Substitutions in a nanobody against a four-helix bundle protein

Our target is a four-helix bundle protein from Anaerolineae.

Target sequence: MAKGDELEDRLIDFAVAVLDLCDKLPPTAAGRHVEDQLLRSGTAPAPHYSEARSAESKRDFVHKLRLALKEMNESKVWLKIVVRRNMAPVDEASALLTESQELARILYASIQTTQGRRPNSSDH

Starting nanobody, numbered sequentially along the chain like the target: EVQLVESGGGLVQTGGSLRLSCTASGSISIFYLSGWYRQVPGTQYELVAGIVGDRNIIYEDSVKGRFTISRDNAKNTLYLQMNSLKPEDTGMYYCAGLILRTVSVSWGQGTQVTVSS

The predicted pose of the binder on its target:
């Protein structure tokens, strides 16, 4: 599988896992609220990143990555809520939260690297 | 750890051409985002050209049409063909790449490009 496709595939897999998790939320007002928010935020990063892959300028690329990161950060918050409120199976919700954090780190690092920011590196 | 070594810099007259090469100590395909950056004195680094994944290419507006980035995975080498060079292209050029799995960036030591009038 091509390397650029790897991140897109992870974002798509994340979106699918969000859909699966949302099917397990309680049929309550709280569950429906979280479902509505998490479905939107968790499925948006993949298409934003797909649009970034078509960018021809640094500015457009960074803009699209920022949109994906914004939605991923929101998804992370909703997943924290799901975990703290025990609204879905804990092992599934916690794994998805962990993936959201890693994907956010990747999107952030992509933005910083594209903008020429050299992070402090430690290879210890 | 993947090391990056740049070459091909030098002194060239306005309108001239240079080809920069960046050779990786391992597979260059490990980089999700790889590219060429330049630093002019007293400024931040500026992405000049980048490859995202296998084929998505981005350029800084000021070099589009003059510079061409390419990658040869078999040789583990990233190239920057710089044509129609201008004095404002003068700077230190660095190769860098972001590794997706570790969320880490490798940077080369740089190669000087100087464009004279």
């Amino acid at each position: 599988m091509a390397k650029g496709d790897e991140l897109e595939d992870r974002l798509i897999d994340f979106a699918v896992a969000v859909l699966d998790l949302c099917d397990k939320l309680p049929p309550t007002a709280a569950g429906r609220h979280v479902e509505d928010q998490l479905l939107r935020s968790g499925t948006a990063p993949a298409p934003h990143y797909s649009e970034a892959r078509s960018a021809e300028s640094k500015r457009d690329f960074v803009h699209k990555l920022r949109l994906a990161l914004k939605e991923m950060n929101e998804s992370k918050v909703w997943l924290k809520i799901v975990v703290r409120r025990n609204m879905a199976p804990v092992d599934e919700a916690s794994a998805l939260l962990t993936e959201s954090q890693e994907l956010a780190r990747i999107l952030y690092a992509s933005i910083q690297t594209t903008q020429g920011r050299r992070p402090n590196s430690s290879d210890h | 750890e993947v090391q990056l070594v740049e070459s091909g810099g030098g002194l060239v007259q306005t309108g001239g051409s240079l080809r920069l090469s960046c050779t990786a100590s391992g597979s260059i395909s490990i980089f999700y985002l790889s590219g060429w950056y330049r630093q002019v004195p007293g400024t931040q680094y500026e992405l000049v050209a980048g490859i995202v994944g296998d084929r998505n290419i981005i350029y800084e507006d000021s070099v589009k049409g003059r510079f061409t980035i390419s990658r040869d995975n078999a040789k583990n080498t990233l190239y920057l063909q710089m044509n129609s060079l201008k004095p404002e292209d003068t700077g230190m050029y660095y190769c860098a790449g972001l590794i997706l799995r570790t969320v880490s960036v490798s940077w080369g030591q740089g190669t000087q490009v100087t464009v004279s009038s």

All structures and effects here are computed predictions, with no experiment to confirm them.

Step 1. We begin with I58->N in the nanobody's CDR2 and L100->N in CDR3. I58 rests against target E56, S57, K58 and F61, and L100 against target E6, L7 and I106. The predicted grip loosens sharply, so the starting sequence remains our working design. The variant cannot be placed on the target with confidence. Asparagine probably replaces hydrophobic packing poorly, though we cannot say which site matters more.

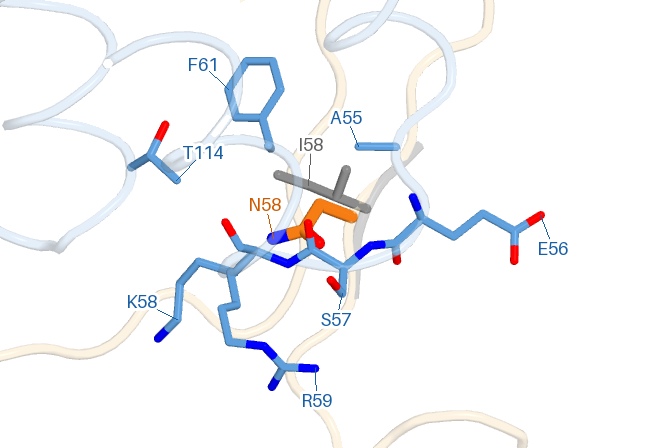
I58->N laid onto the starting pose near target E56, S57, K58 and F61, with the old side chain gray, the new one orange and target residues blue. The close-ups each come from a single predicted structure, whose polar contacts are dashed; only those that persist from model to model count as bonds in the text.

Step 2. Next come L33->M in CDR1, Y59->S in CDR2 and L98->D in CDR3. L33 contacts target T113 and T114, Y59 grazes target E56 and S57, and L98 covers target A109 and S110. Predicted engagement wanes, and we discard the set. M33 leans toward target F61, while D98 hydrogen-bonds to target S110 and T113. Those bonds may not repay the cost of stripping water from a charge, but the other substitutions could also contribute.

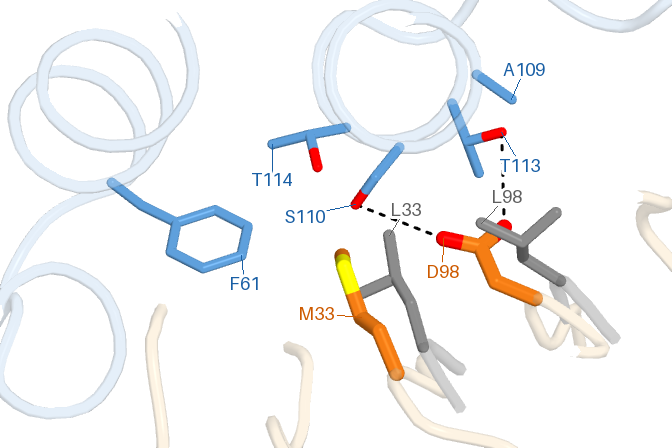
L98->D and L33->M beside target F61, A109, S110, T113 and T114.

Step 3. Now take V52->R and Y59->D in CDR2, with L100->I. V52 sits on target F61, Y59 is marginal, and L100 meets target E6, L7 and I106. Binding is likely to be poorer, so none is kept. R52 hydrogen-bonds to target Y49 and the backbone of target R53, but brings two positive side chains together. That repulsion is one possible cause, although I100 also loses target E6 and D59 makes no lasting contact.

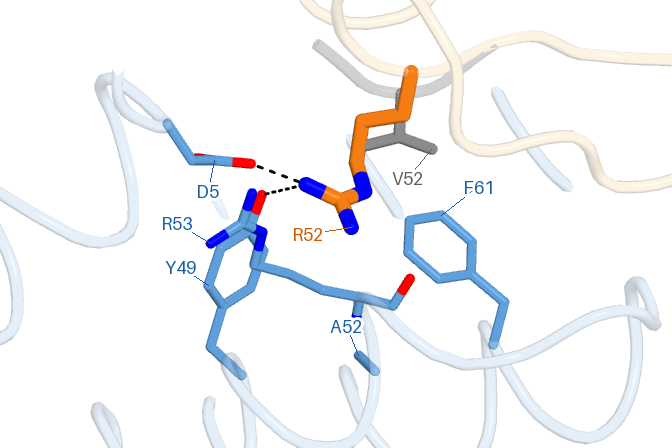
V52->R near target Y49, R53 and F61.

Step 4. Y32->G removes a CDR1 side chain that lies against target L7 and Y49 and hydrogen-bonds to the latter. The modelled grip loosens, and the tyrosine stays. Glycine only brushes target Y49, and the nanobody shifts its pose. This position seems to need a side chain to fill the space.

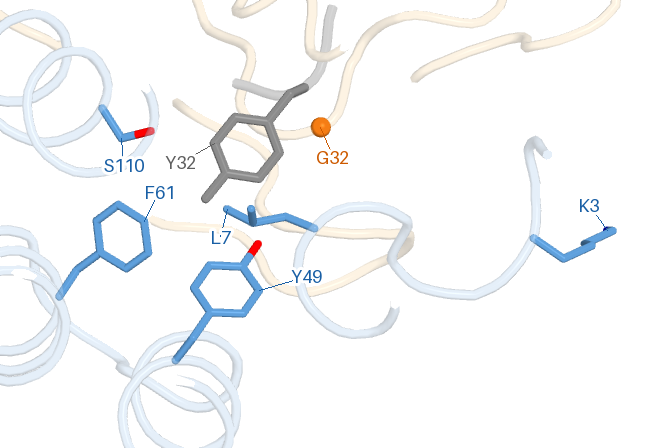
Y32->G near target K3, L7 and Y49.

Step 5. V105->T changes a CDR3 residue that only skims target T113. Predicted engagement intensifies, and this variant becomes the working design. Threonine lightly touches target T113 and P119. It adds a hydroxyl at much the same size, which may suit a polar neighbor, but the contacts here do not explain the gain.

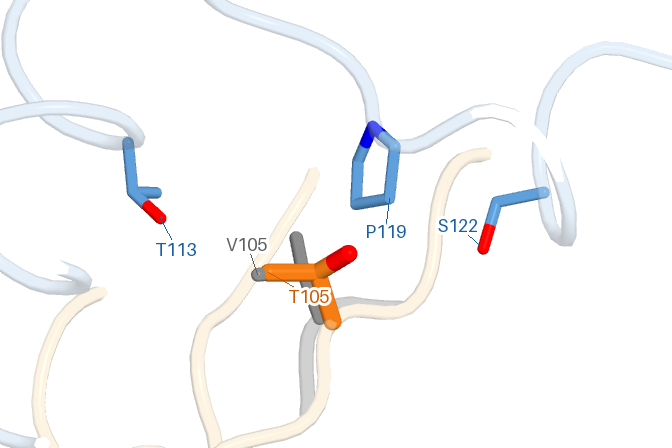
V105->T near target T113 and P119.

Step 6. In CDR2 we make G53->S, D54->E and N56->L. G53 is just within reach of target D5, D54 grazes target K3, and N56 lies against target R53. Binding is likely to be better, and all three carry forward. S53 hydrogen-bonds to target D5, the longer E54 forms a salt bridge with target K3, and L56 adds hydrophobic contact with target F61. Each could help, and this step cannot separate them.

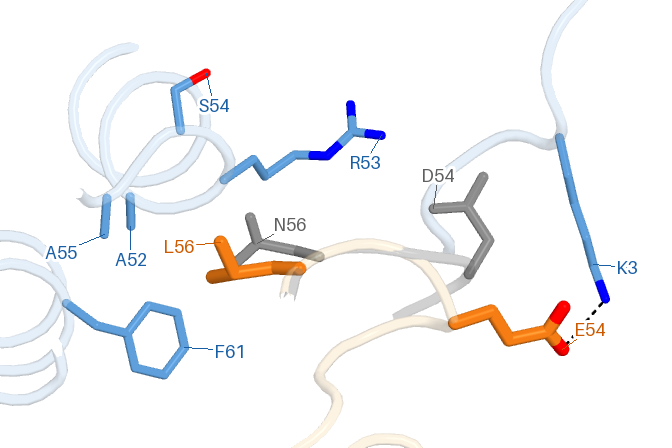
N56->L and D54->E near target K3, R53 and F61.

Step 7. We pair Y32->L with V52->F. Y32 packs against and hydrogen-bonds to target Y49, while V52 touches target F61. The predicted grip tightens, and both join the working design. L32 trades target Y49 for target K3 and L7, F52 spans target F61 and T114, and the nanobody's L33 picks up target F61 and S110. Better nonpolar packing may outweigh the lost hydrogen bond, with either substitution potentially responsible.

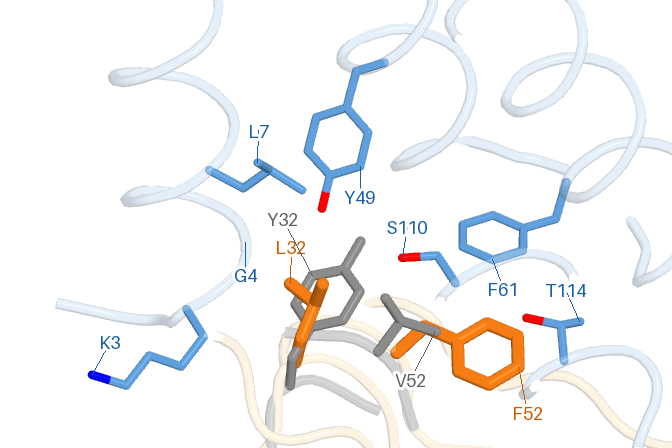
Y32->L and V52->F among target K3, L7, Y49, F61 and T114.

Step 8. S53->A removes a CDR2 hydroxyl that now hydrogen-bonds to target R53 and the backbone of target G4. Modelled engagement is about unchanged, so we keep serine. Alanine makes only glancing contacts, while the nanobody's E54 gains hydrogen bonds to the target backbone at K3 and G4. The serine's bonds appear dispensable, perhaps because its neighbor compensates.

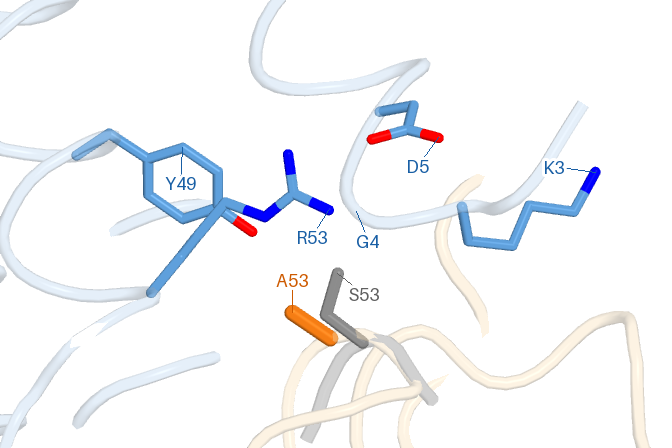
S53->A near target K3, G4 and R53.

Step 9. I30->V shortens a CDR1 residue that scarcely reaches target K3. Binding is likely to be comparable, and isoleucine stays. Valine makes the same faint contact, so the missing carbon presumably does little at the interface.

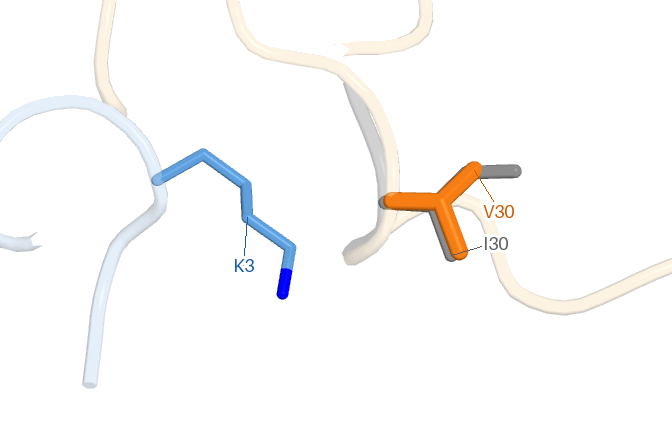
I30->V near target K3.

Step 10. Here we combine F52->V with R101->K in CDR3. F52 contacts target F61 and T114, and R101 has no persistent partner. The predicted grip neither tightens nor loosens, and the working design stands. K101 also lacks a partner. V52 keeps target F61, while the nanobody's L33 and L47 take over target T114. The ring at 52 thus seems optional, which points toward L32 as the source of the gain in step 7.

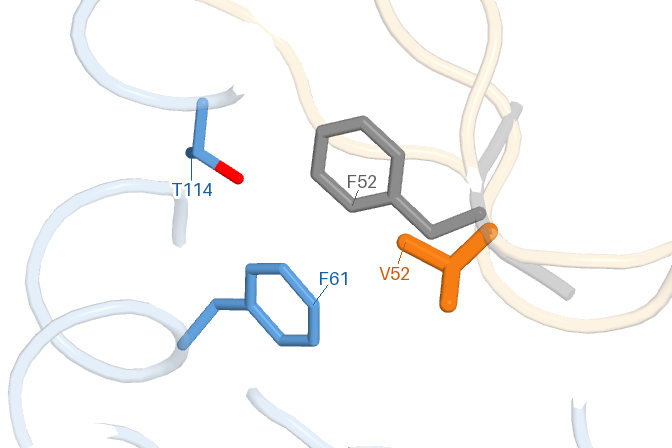
F52->V beside target F61 and T114.

Step 11. L32->Y restores the original residue where leucine contacts target K3 and L7. Predicted engagement wanes, so leucine stays. Tyrosine touches more of the target and recovers its hydrogen bond to target Y49. Elsewhere, however, the nanobody's L33 loses target F61, its L100 loses target K3, and its T105 loses a hydrogen bond it has by now formed with target T113. The ring may disturb the wider fit.

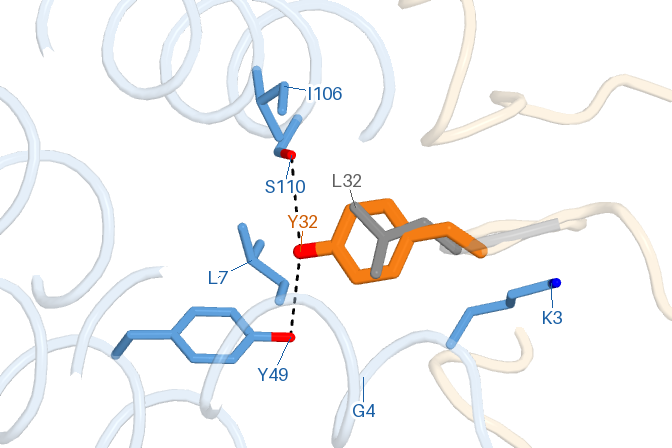
L32->Y among target K3, G4, L7 and Y49.

Step 12. Consider R55->N in CDR2, together with L98->N and T105->L. R55 forms a salt bridge with target D5 while sitting near the like-charged target R53. L98 covers target A109 and S110, and T105 hydrogen-bonds to target T113. Binding is likely to be far poorer, and we drop all three. N55 loses the salt bridge, L105 exchanges the hydrogen bond for packing on target T113 and P119, and N98 hydrogen-bonds to target S110. As in step 2, a polar residue at 98 accompanies a loss, making it a suspect, though neither step isolates it.

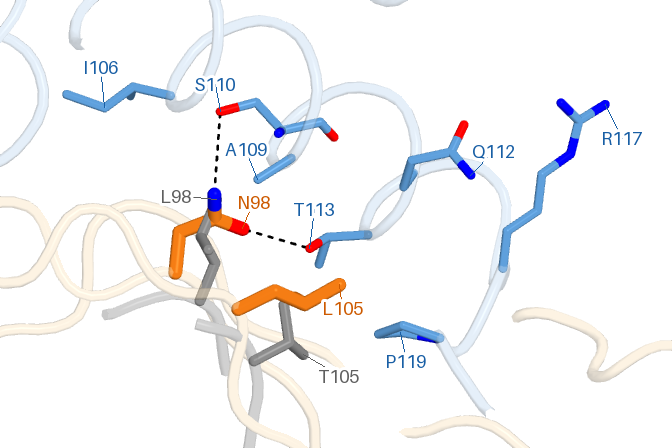
L98->N and T105->L near target A109, S110, T113 and P119.

Step 13. S53->G removes the side chain that hydrogen-bonds to target R53 and the backbone of target G4. The modelled grip is about the same, and serine remains. Glycine merely grazes those two residues. The gain in step 6 therefore more probably comes from E54, L56 or both.

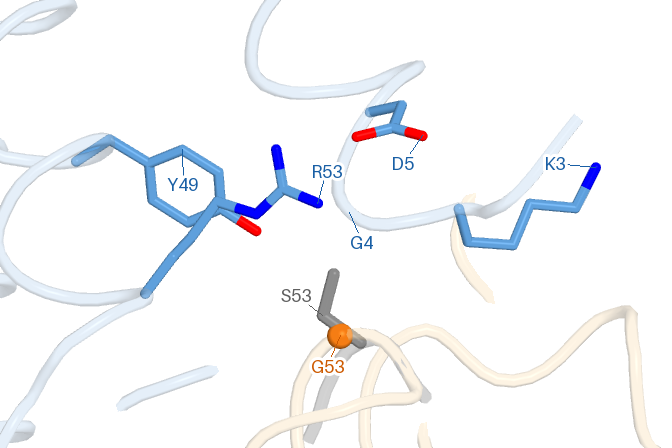
S53->G near target G4, D5 and R53.

Step 14. We try I30->R with I58->L. I30 brushes target K3, and I58 rests on target S57, K58 and F61. Predicted engagement holds roughly steady, and neither is adopted. R30 stays peripheral, and L58 keeps the isoleucine's partners. With step 1, this suggests that hydrophobic character matters more at 58 than exact branching.

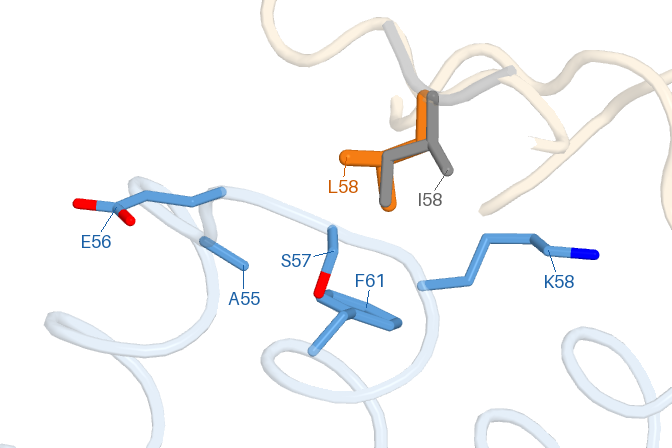
I58->L against target S57, K58 and F61.

Step 15. L32->F puts an aromatic ring without a hydroxyl where leucine meets target K3 and L7. Binding is likely to be poorer, so we retain leucine. Phenylalanine adds target G4 and Y49, but the nanobody's L33, L100 and T105 lose the same contacts as in step 11. Ring bulk looks like the shared problem, while the glycine result suggests that too small a residue also costs something.

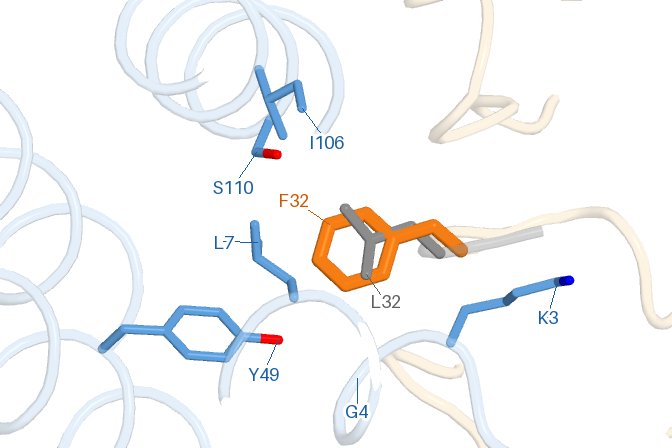
L32->F among target K3, G4, L7 and Y49.

Step 16. S29->E introduces a negative charge at a CDR1 position that just skims target K3. The predicted grip hardly changes, and we keep serine. Glutamate forms no salt bridge with the lysine, probably because it sits too far out.

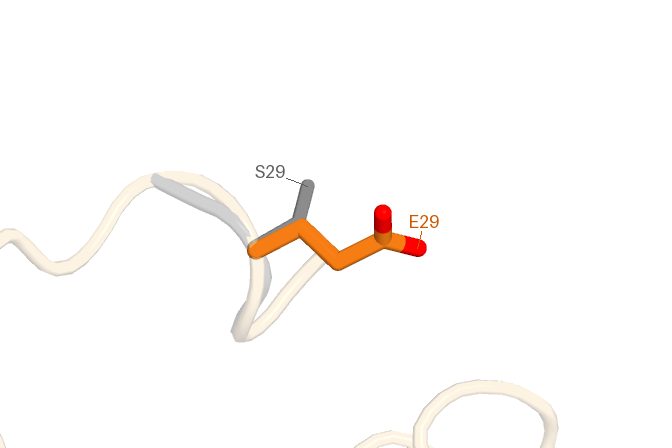
S29->E, with no target residue close enough to be drawn.

Step 17. We combine S34->I in CDR1 with S53->A and R55->E. S34 has no stable target contact, S53 hydrogen-bonds to target G4 and R53, and R55 pairs with target D5. Modelled engagement stays much the same, so the working design is unchanged. I34 finds no partner, and A53 rests on target G4. E55 now forms a salt bridge with target R53 but sits near target D5. Either charge at 55 apparently meets one attraction and one repulsion.

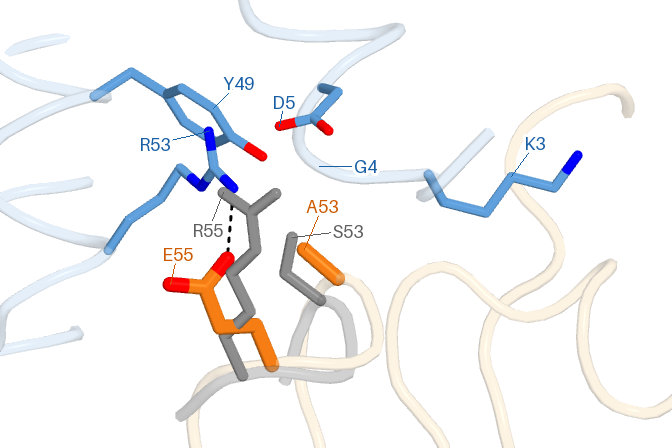
S53->A and R55->E near target G4, D5 and R53.

The best design overall is the one from step 7. It carries Y32->L, V52->F, G53->S, D54->E, N56->L and V105->T, and is predicted, in a confident pose, to bind far better than the start.

Final nanobody: EVQLVESGGGLVQTGGSLRLSCTASGSISIFLLSGWYRQVPGTQYELVAGIFSERLIIYEDSVKGRFTISRDNAKNTLYLQMNSLKPEDTGMYYCAGLILRTVSTSWGQGTQVTVSS

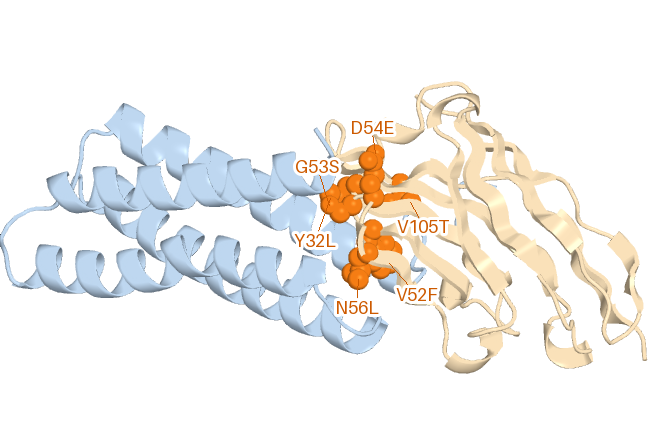
The whole final complex, with the target pale blue, the nanobody pale orange and side chains that differ from the start as orange spheres.

So what does this target want? The predictions favor a medium-sized aliphatic residue at nanobody position 32, against target K3 and L7. Leucine is preferred to either ring tested, and glycine fares worse than tyrosine. They also favor hydrophobic cover for target F61, supplied by nanobody L33, F52, L56 and I58, with valine tolerated at 52 and leucine at 58. In CDR3, L98 covers target A109 and S110, and L100 and V103 cover target I106, while threonine is preferred to valine at 105, beside target T113.

Nanobody E54 and L56 are favored together, although the salt bridge from E54 does not persist in the final model. Positions 29, 30 and 53 tolerate the changes tried, and 55 appears to accept either charge. Framework residues Y37, Y45, L47 and W107 contact target K58, T113, G116 and R118, but their importance is untested.

The predictions lean against polar replacements at nanobody positions 58, 98 and 100, and against arginine at 52, though that evidence comes from combined substitutions. Above all, they favor well-fitted hydrophobic side chains over extra hydrogen bonds gained at the expense of that fit.